Designing a minibinder against a bacterial hydrolase-like protein

An arginine on a helix puts a positive charge at one end of this binding site, beside a row of leucines and a beta strand with backbone available for pairing. The target is a bacterial KANL3/Tex30 alpha/beta hydrolase-like domain-containing protein, and the binder has 66 residues. All structures and binding outcomes here are computational estimates, and none has been measured.

Target sequence: MTSQAQAASPFPGVRGLVFLGFPLHPAGRPSDERGKHLFEVKIPMLFLQGTRDDLANQQLLKALCERIGGCAALKLFQDADHSFHVPARTGRKDAEVRVELLDALADWIHVAISGNRVQTG

Starting binder: QIEIYFEGDTLVFKDEDKVLRIPLPNQPNPPKVELEENGDERLEADEITVRKLRFDGKYFIEIIIK

Predicted structure:
Amino acid sequence: MTSQAQAASPFPGVRGLVFLGFPLHPAGRPSDERGKHLFEVKIPMLFLQGTRDDLANQQLLKALCERIGGCAALKLFQDADHSFHVPARTGRKDAEVRVELLDALADWIHVAISGNRVQTG
Amino acid sequence: QIEIYFEGDTLVFKDEDKVLRIPLPNQPNPPKVELEENGDERLEADEITVRKLRFDGKYFIEIIIK
């Protein structure tokens, strides 16, 4: 797993990591065991996660990011599943989620990475 | 400078003369999986590396910013 490799042997020159749909646990088996290596990651991380993602219990992921602290930011996308699709019955559109996802990524890169190397369009 | 946008369900990264197109995960059960040794996919550009990784029969995306 890439997060385990980063924790054990940090890559030089890496300024940040973003996860789309981080797999905290298998579907139907909530656990935070796969997140334990993240405490060793010392570069900024952004977690972009749907609230209906069955690979990451929302409360466990939120608690994990809070415990990791200042280098871990979490943005939740209401009603989005693992592929960032929303059910039609919610009244939300996938296009709305895509806009929110791009905005969150752009804002995080601009603020958190402060190197001014990346601009999102 | 890196541009990031969507073309339909595909997340696109453009860095000068390089373009990376990463489809968001949908059903990951292709008829035939052409595997790297671990089944993962990797795409690289100057300022950004994008990896499409597998867990529990589904894919997730990791973006590495340099």

That arginine is the target's Arg98. At the start, the binder's first strand rests on its helix, while the binder's last strand pairs with target residues Arg15 to Leu20. Each variant carries substitutions in the binder and is compared with the reference, the best design so far.

1. Problem: Does L53K weaken or strengthen predicted binding? Solution: It strengthens it greatly, and the variant becomes the reference. Neither leucine nor lysine at this strand position makes steady contact with the target, but the pose shifts. Binder Ile4 and Phe6 lose some helix packing, while binder Asp15 forms a salt bridge with target Arg98 and binder Lys18 meets target Val99. The benefit seems to be indirect.

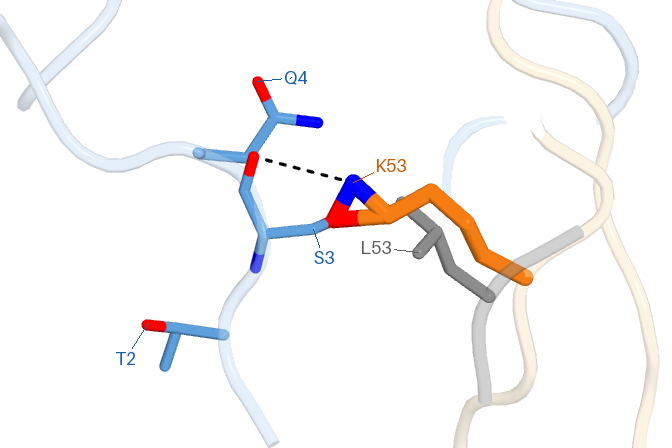
L53K near target Thr2, Ser3 and Gln4, with the old side chain gray, the new one orange and target residues blue, as in all close-ups. Dashes in these pictures mark polar contacts in a single prediction; some don't hold up in repeat predictions, and the text doesn't count them.

2. Problem: What do L24V and K66R do to binding? Solution: Predicted binding falls sharply, and the reference stays. Leucine and valine at loop position 24 both just graze target Ile113. Binder Arg66 keeps the backbone hydrogen bond to target Arg15, which also gains a salt bridge from binder Glu47. These contacts do not explain the decline.

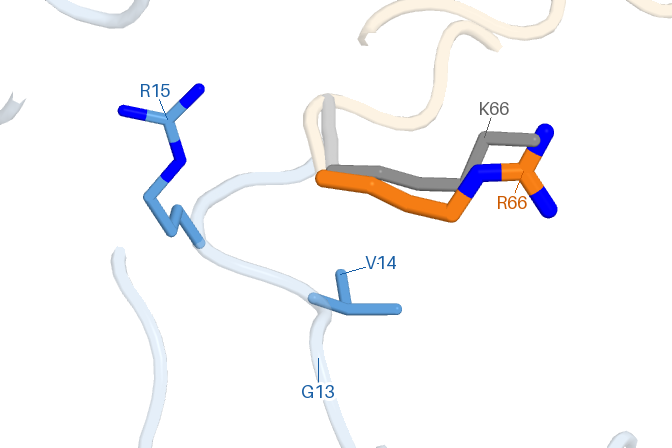
K66R with target Gly13, Val14 and Arg15.

3. Problem: Should we expect L20V and K58R to boost binding? Solution: Yes, a boost is predicted, and both carry forward. On the binder's third strand, Leu20 lies against target Leu105 and Ala106, whereas the shorter valine meets Leu102 and Ala106. On the last strand, Arg58 keeps lysine's salt bridge to target Asp54 and its packing on Leu55 and His82. A snugger helix fit or arginine's broader charged group could be responsible.

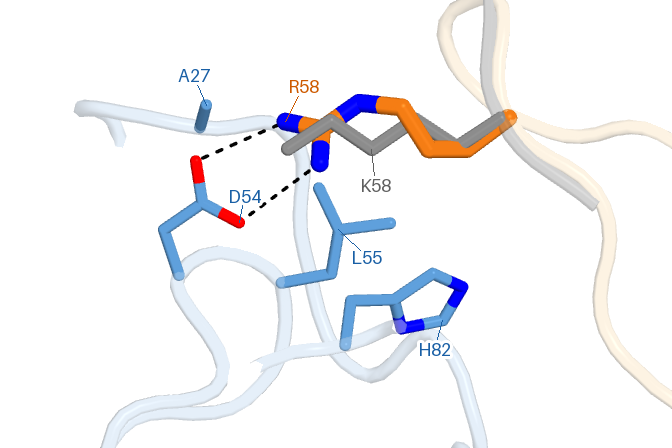
K58R with target Ala27, Asp54, Leu55 and His82.

4. Problem: Would the D15E, F55H, I61Y variant bind more weakly than the reference, or more strongly? Solution: Much more weakly, by prediction, so it is dropped. Binder Glu15 keeps the bridge to target Arg98. Binder His55 hydrogen-bonds to target Arg34 but loses phenylalanine's packing on His25 and Pro26. Binder Tyr61 still pairs with target Leu20, though its large, polar-tipped ring may suit that greasy spot poorly. No single substitution can be blamed.

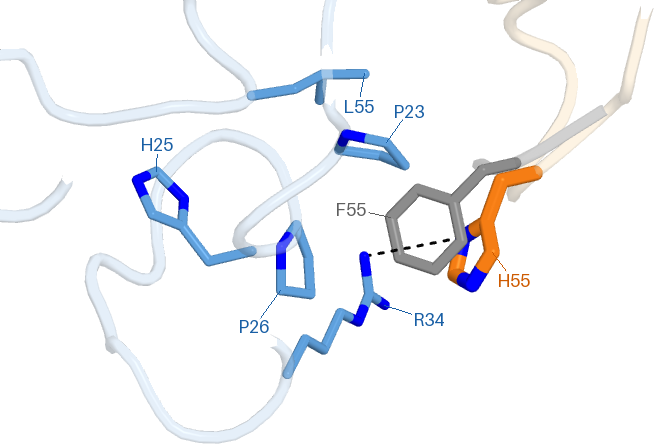
F55H with target Pro23, His25, Pro26, Arg34 and Leu55.

5. Problem: Would one anticipate poorer binding with V20T, R21A and F60W? Solution: Yes, weaker binding is predicted, and none is kept. Binder Thr20 brings a hydroxyl to a nonpolar surface, retaining target Leu102 but losing Ala106. Binder position 21 has no steady contact either way. At position 60 on the last strand, tryptophan extends phenylalanine's contact with target Pro23 to Phe19 and Phe22.

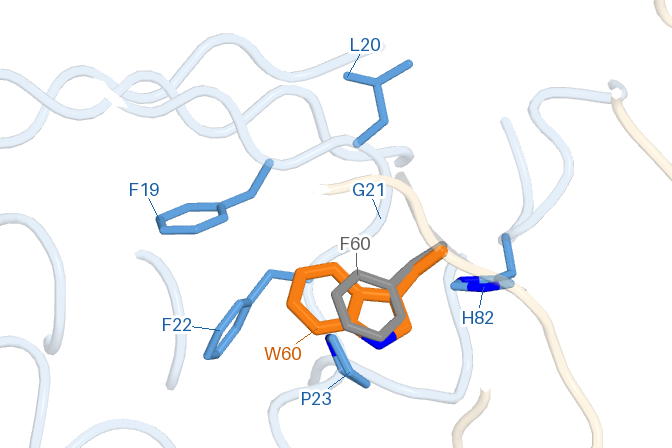
F60W with target Phe19, Phe22, Pro23 and His82.

6. Problem: Does F60W alone weaken or strengthen binding? Solution: Neither; predicted binding is steady, and the reference is unchanged. The larger ring again adds target Phe19 and Phe22 to Pro23, so more contact need not mean a better design. The previous decline probably involves V20T, R21A or both.

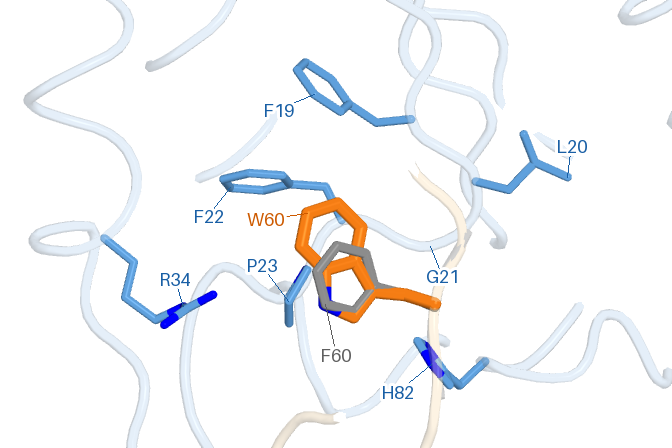
F60W with target Phe19, Phe22, Pro23 and Arg34.

7. Problem: What does L35V do to binding? Solution: Nothing notable in the prediction, and it is not adopted. This position on the binder's fourth strand has no steady target contact with either residue, and valine generally suits strands.

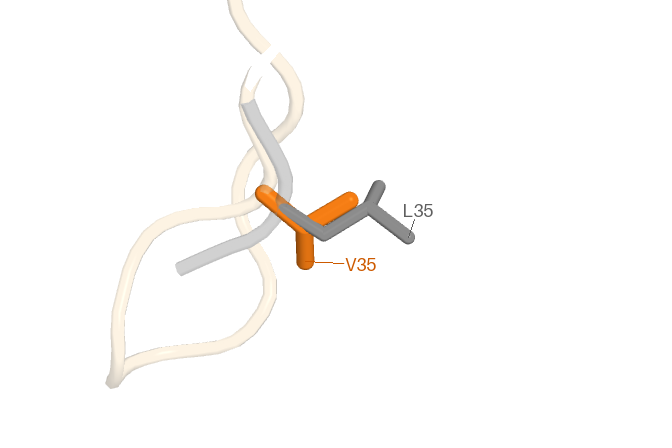
L35V, with no target residue close enough to be drawn.

8. Problem: Should we expect F55L, I61V and K66L to boost binding? Solution: No, expect no change, and the reference stays. Binder Leu55 keeps target Pro23 and Arg34 but loses His25 and Pro26. Binder Val61 preserves pairing and packing with target Leu20, and binder Leu66 adds target Val14 while keeping its backbone bond. F55H loses the same packing, so that loss alone is unlikely to explain variant 4.

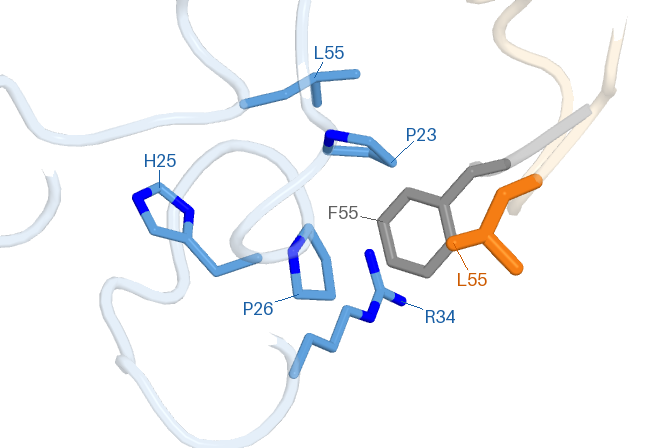
F55L with target Pro23, His25, Pro26 and Arg34.

9. Problem: Would the D15N, F60L variant bind more weakly or more strongly? Solution: More weakly, the model suggests, so it is discarded. Neutral Asn15 on the binder's second strand swaps the salt bridge to target Arg98 for a hydrogen bond to its backbone, although binder Glu16 takes up a bridge. Binder Leu60 keeps target Pro23 and adds Met1, while binder Phe55 slips off His25 and Pro26. Losing the charge, the aromatic ring or both may matter.

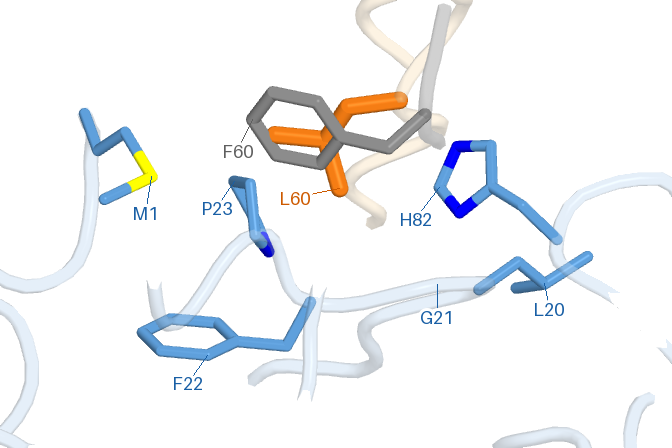
F60L with target Met1, Phe22, Pro23 and His82.

10. Problem: Would one anticipate poorer binding with D17R? Solution: No, comparable binding is predicted, and the reference holds. Binder Asp17, in a loop, only brushes target Ala95. Arginine packs against it but brings a positive charge near target Lys93, and the two effects may cancel.

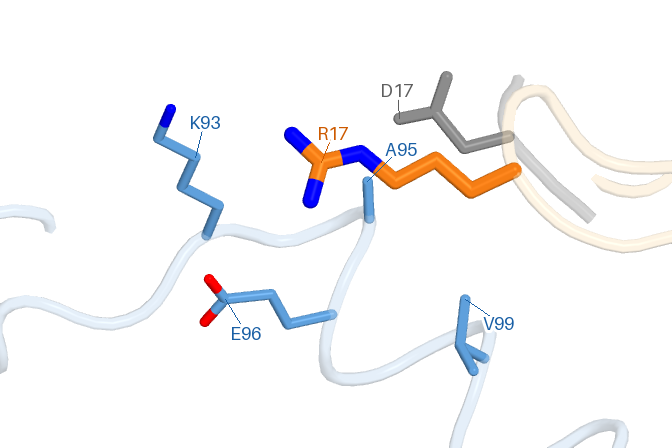
D17R with target Lys93, Ala95, Glu96 and Val99.

11. Problem: Do P28K, F60W and I63V weaken or strengthen binding? Solution: They strengthen predicted binding, and all three join the reference. Binder loop position 28 has no steady contact before or after. Binder Trp60 again adds target Phe19 and Phe22, while binder Val63 keeps Val18 and Ile109 but gives up Leu105. Binder Asp15, Glu16 and Asp17 also make new contacts with target Arg98. Since F60W alone is neutral, the gain presumably needs at least one of the other substitutions.

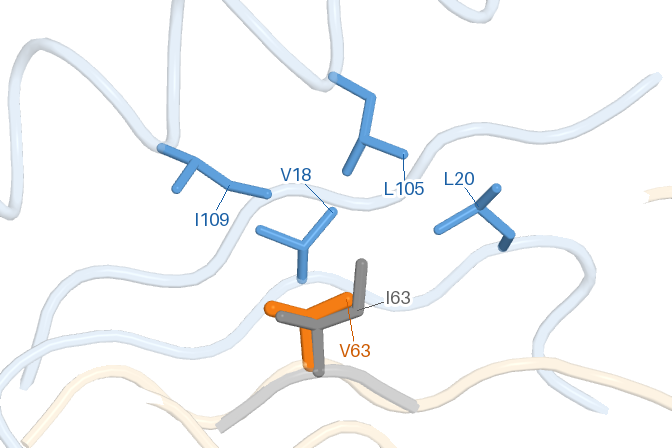
I63V with target Val18, Leu20, Leu105 and Ile109.

12. Problem: What does V20F do to binding? Solution: It weakens predicted binding and is left out. The ring keeps valine's contacts with target Leu102 and Ala106 and reaches Asp103, but binder residues 15 to 17 lose their newly gained contacts with target Arg98. The extra bulk may lever this part of the binder out of place.

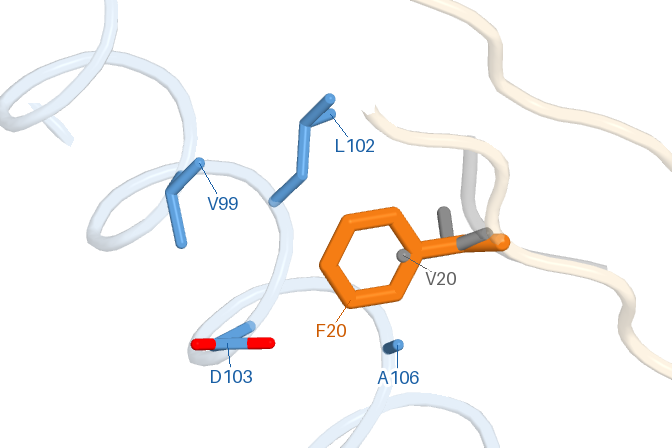
V20F with target Val99, Leu102, Asp103 and Ala106.

13. Problem: Should we expect E16V and K52L to boost binding? Solution: No, the prediction is level, and neither is kept. Valine in the binder's loop loses Glu16's packing on target Arg98, and binder Asp17 loses its salt bridge there. Binder position 52 makes no steady contact either way. These Arg98 contacts look dispensable, so their loss cannot fully explain V20F.

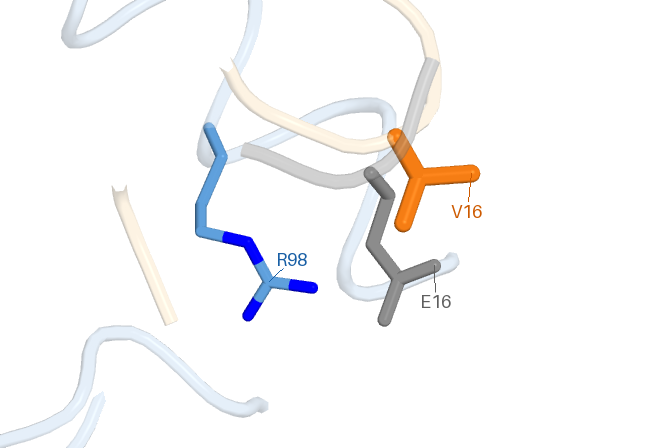
E16V with target Arg98.

14. Problem: Would the D15A, F55W, Y59W variant bind more weakly or more strongly? Solution: About equally, by prediction, so the reference stands. Binder Ala15 still touches target Arg98 but loses the hydrogen bond, suggesting that an acid is optional here. Binder Trp55 covers the same target residues as phenylalanine: Pro23, His25, Pro26 and Arg34. Binder Trp59 keeps the hydrogen bond to target His82, which uses the binder's backbone.

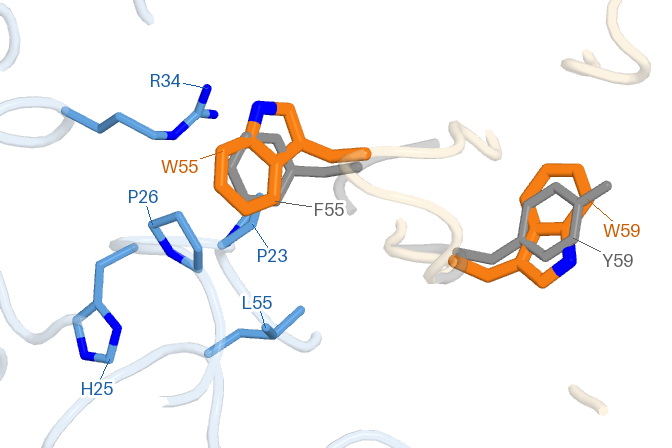
F55W and Y59W with target Pro23, His25, Pro26 and Arg34.

15. Problem: Would one anticipate poorer binding with K14L and D56Y? Solution: No, similar binding is predicted, and neither is adopted. Binder position 14 loses only a glancing contact with target Leu102. In the binder's loop, Tyr56 keeps target Pro26 but loses aspartate's packing on Leu55 and hydrogen bond to the Ala27 backbone, apparently at little cost.

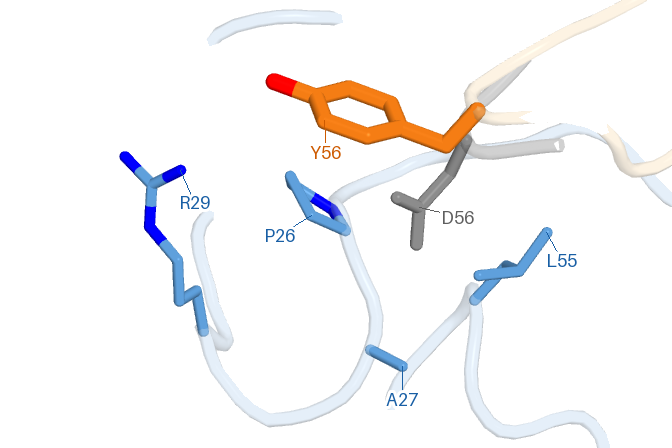
D56Y with target Pro26, Ala27, Arg29 and Leu55.

16. Problem: Do I4V, V63I and K66R weaken or strengthen binding? Solution: Neither; modelled binding is steady, and the reference remains. Binder position 4 has no steady contact either way, and binder Arg66 keeps its backbone bond to target Arg15. Restoring binder Ile63 recovers packing on target Leu105. Either branched residue seems acceptable there, which argues against I63V alone driving variant 11.

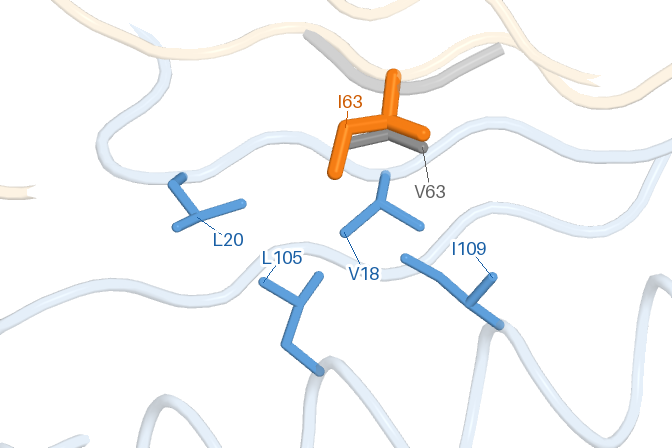
V63I with target Val18, Leu20, Leu105 and Ile109.

17. Problem: What do I48Q and I61N do to binding? Solution: Predicted binding drops steeply, and the variant is rejected. In the reference, binder Ile48 rests on target Ile109, and binder Ile61 pairs with and packs against target Leu20. The variant cannot be placed reliably, so its contacts are unknown. Polar amides at these greasy strand positions may disrupt the interface or the binder's fold.

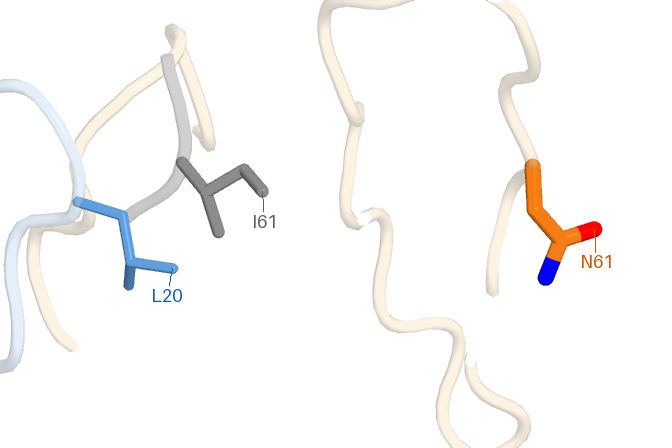
I61N with target Leu20, with the variant laid onto the earlier design's pose.

18. Problem: Should we expect K66R alone to boost binding? Solution: No, no change is predicted, and lysine stays. Both residues reach target Arg15 through the binder's backbone, so the side chain probably matters little. This points to L24V as the likelier problem in variant 2, though the reference has since changed.

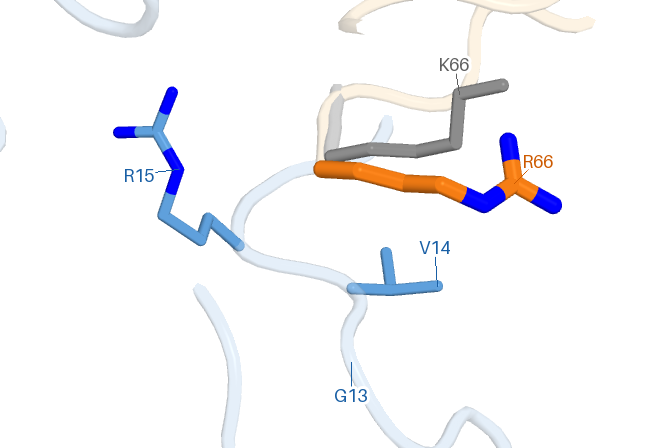
K66R with target Gly13, Val14 and Arg15.

19. Problem: Would the L24R variant bind more weakly or more strongly? Solution: Far more weakly, by prediction, so leucine stays. Arginine loses the faint contact with target Ile113, and the binder's contacts with target Arg98 rearrange. Neither readily accounts for so large a drop. Given the L24V variant too, leucine may support the shape of the binder's loop.

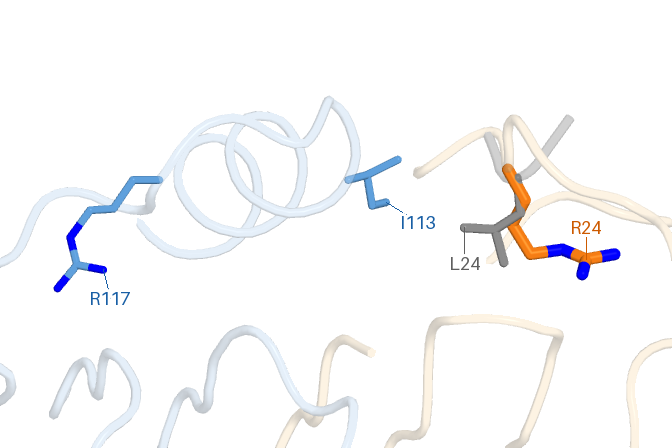
L24R with target Ile113 and Arg117.

The best design is variant 11, which carries L20V, P28K, L53K, K58R, F60W and I63V. Its modelled interface is confident, and it is predicted to bind far better than the start.

Final binder: QIEIYFEGDTLVFKDEDKVVRIPLPNQKNPPKVELEENGDERLEADEITVRKKRFDGRYWIEVIIK

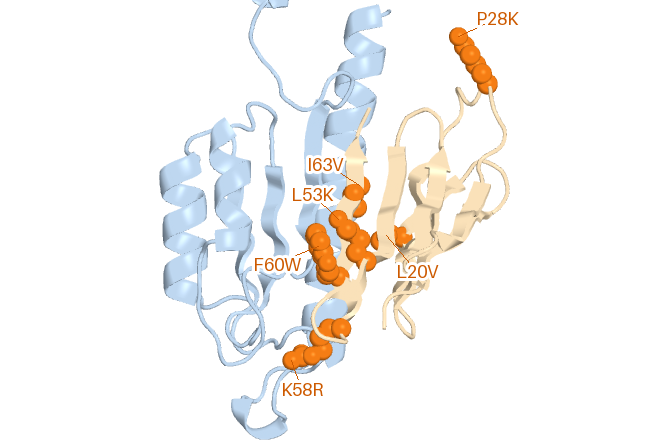
The final complex, with the target pale blue, the binder pale orange and side chains that differ from the start as orange spheres.

For this target, the predictions favor a binder strand whose positions 61, 63 and 65 pair with target Arg15 to Leu20 and carry branched hydrophobic side chains. Against the target's Leu102, Ala106 and Ile109, they favor a nonpolar face with a compact valine at binder position 20 and isoleucine at 48. The best design also has arginine at 58 beside target Asp54, and aromatic rings at 55 and 60 around target Pro23, though leucine is tolerated at 55. Its acidic loop meets target Arg98, but those individual contacts appear replaceable.

The predictions argue against bulk at binder position 20 and, less firmly because other substitutions came along, against polar groups at 20, 48 and 61. They also favor keeping binder Lys53 and Leu24, which hardly touch the target yet are tied to some of the largest changes in predicted binding.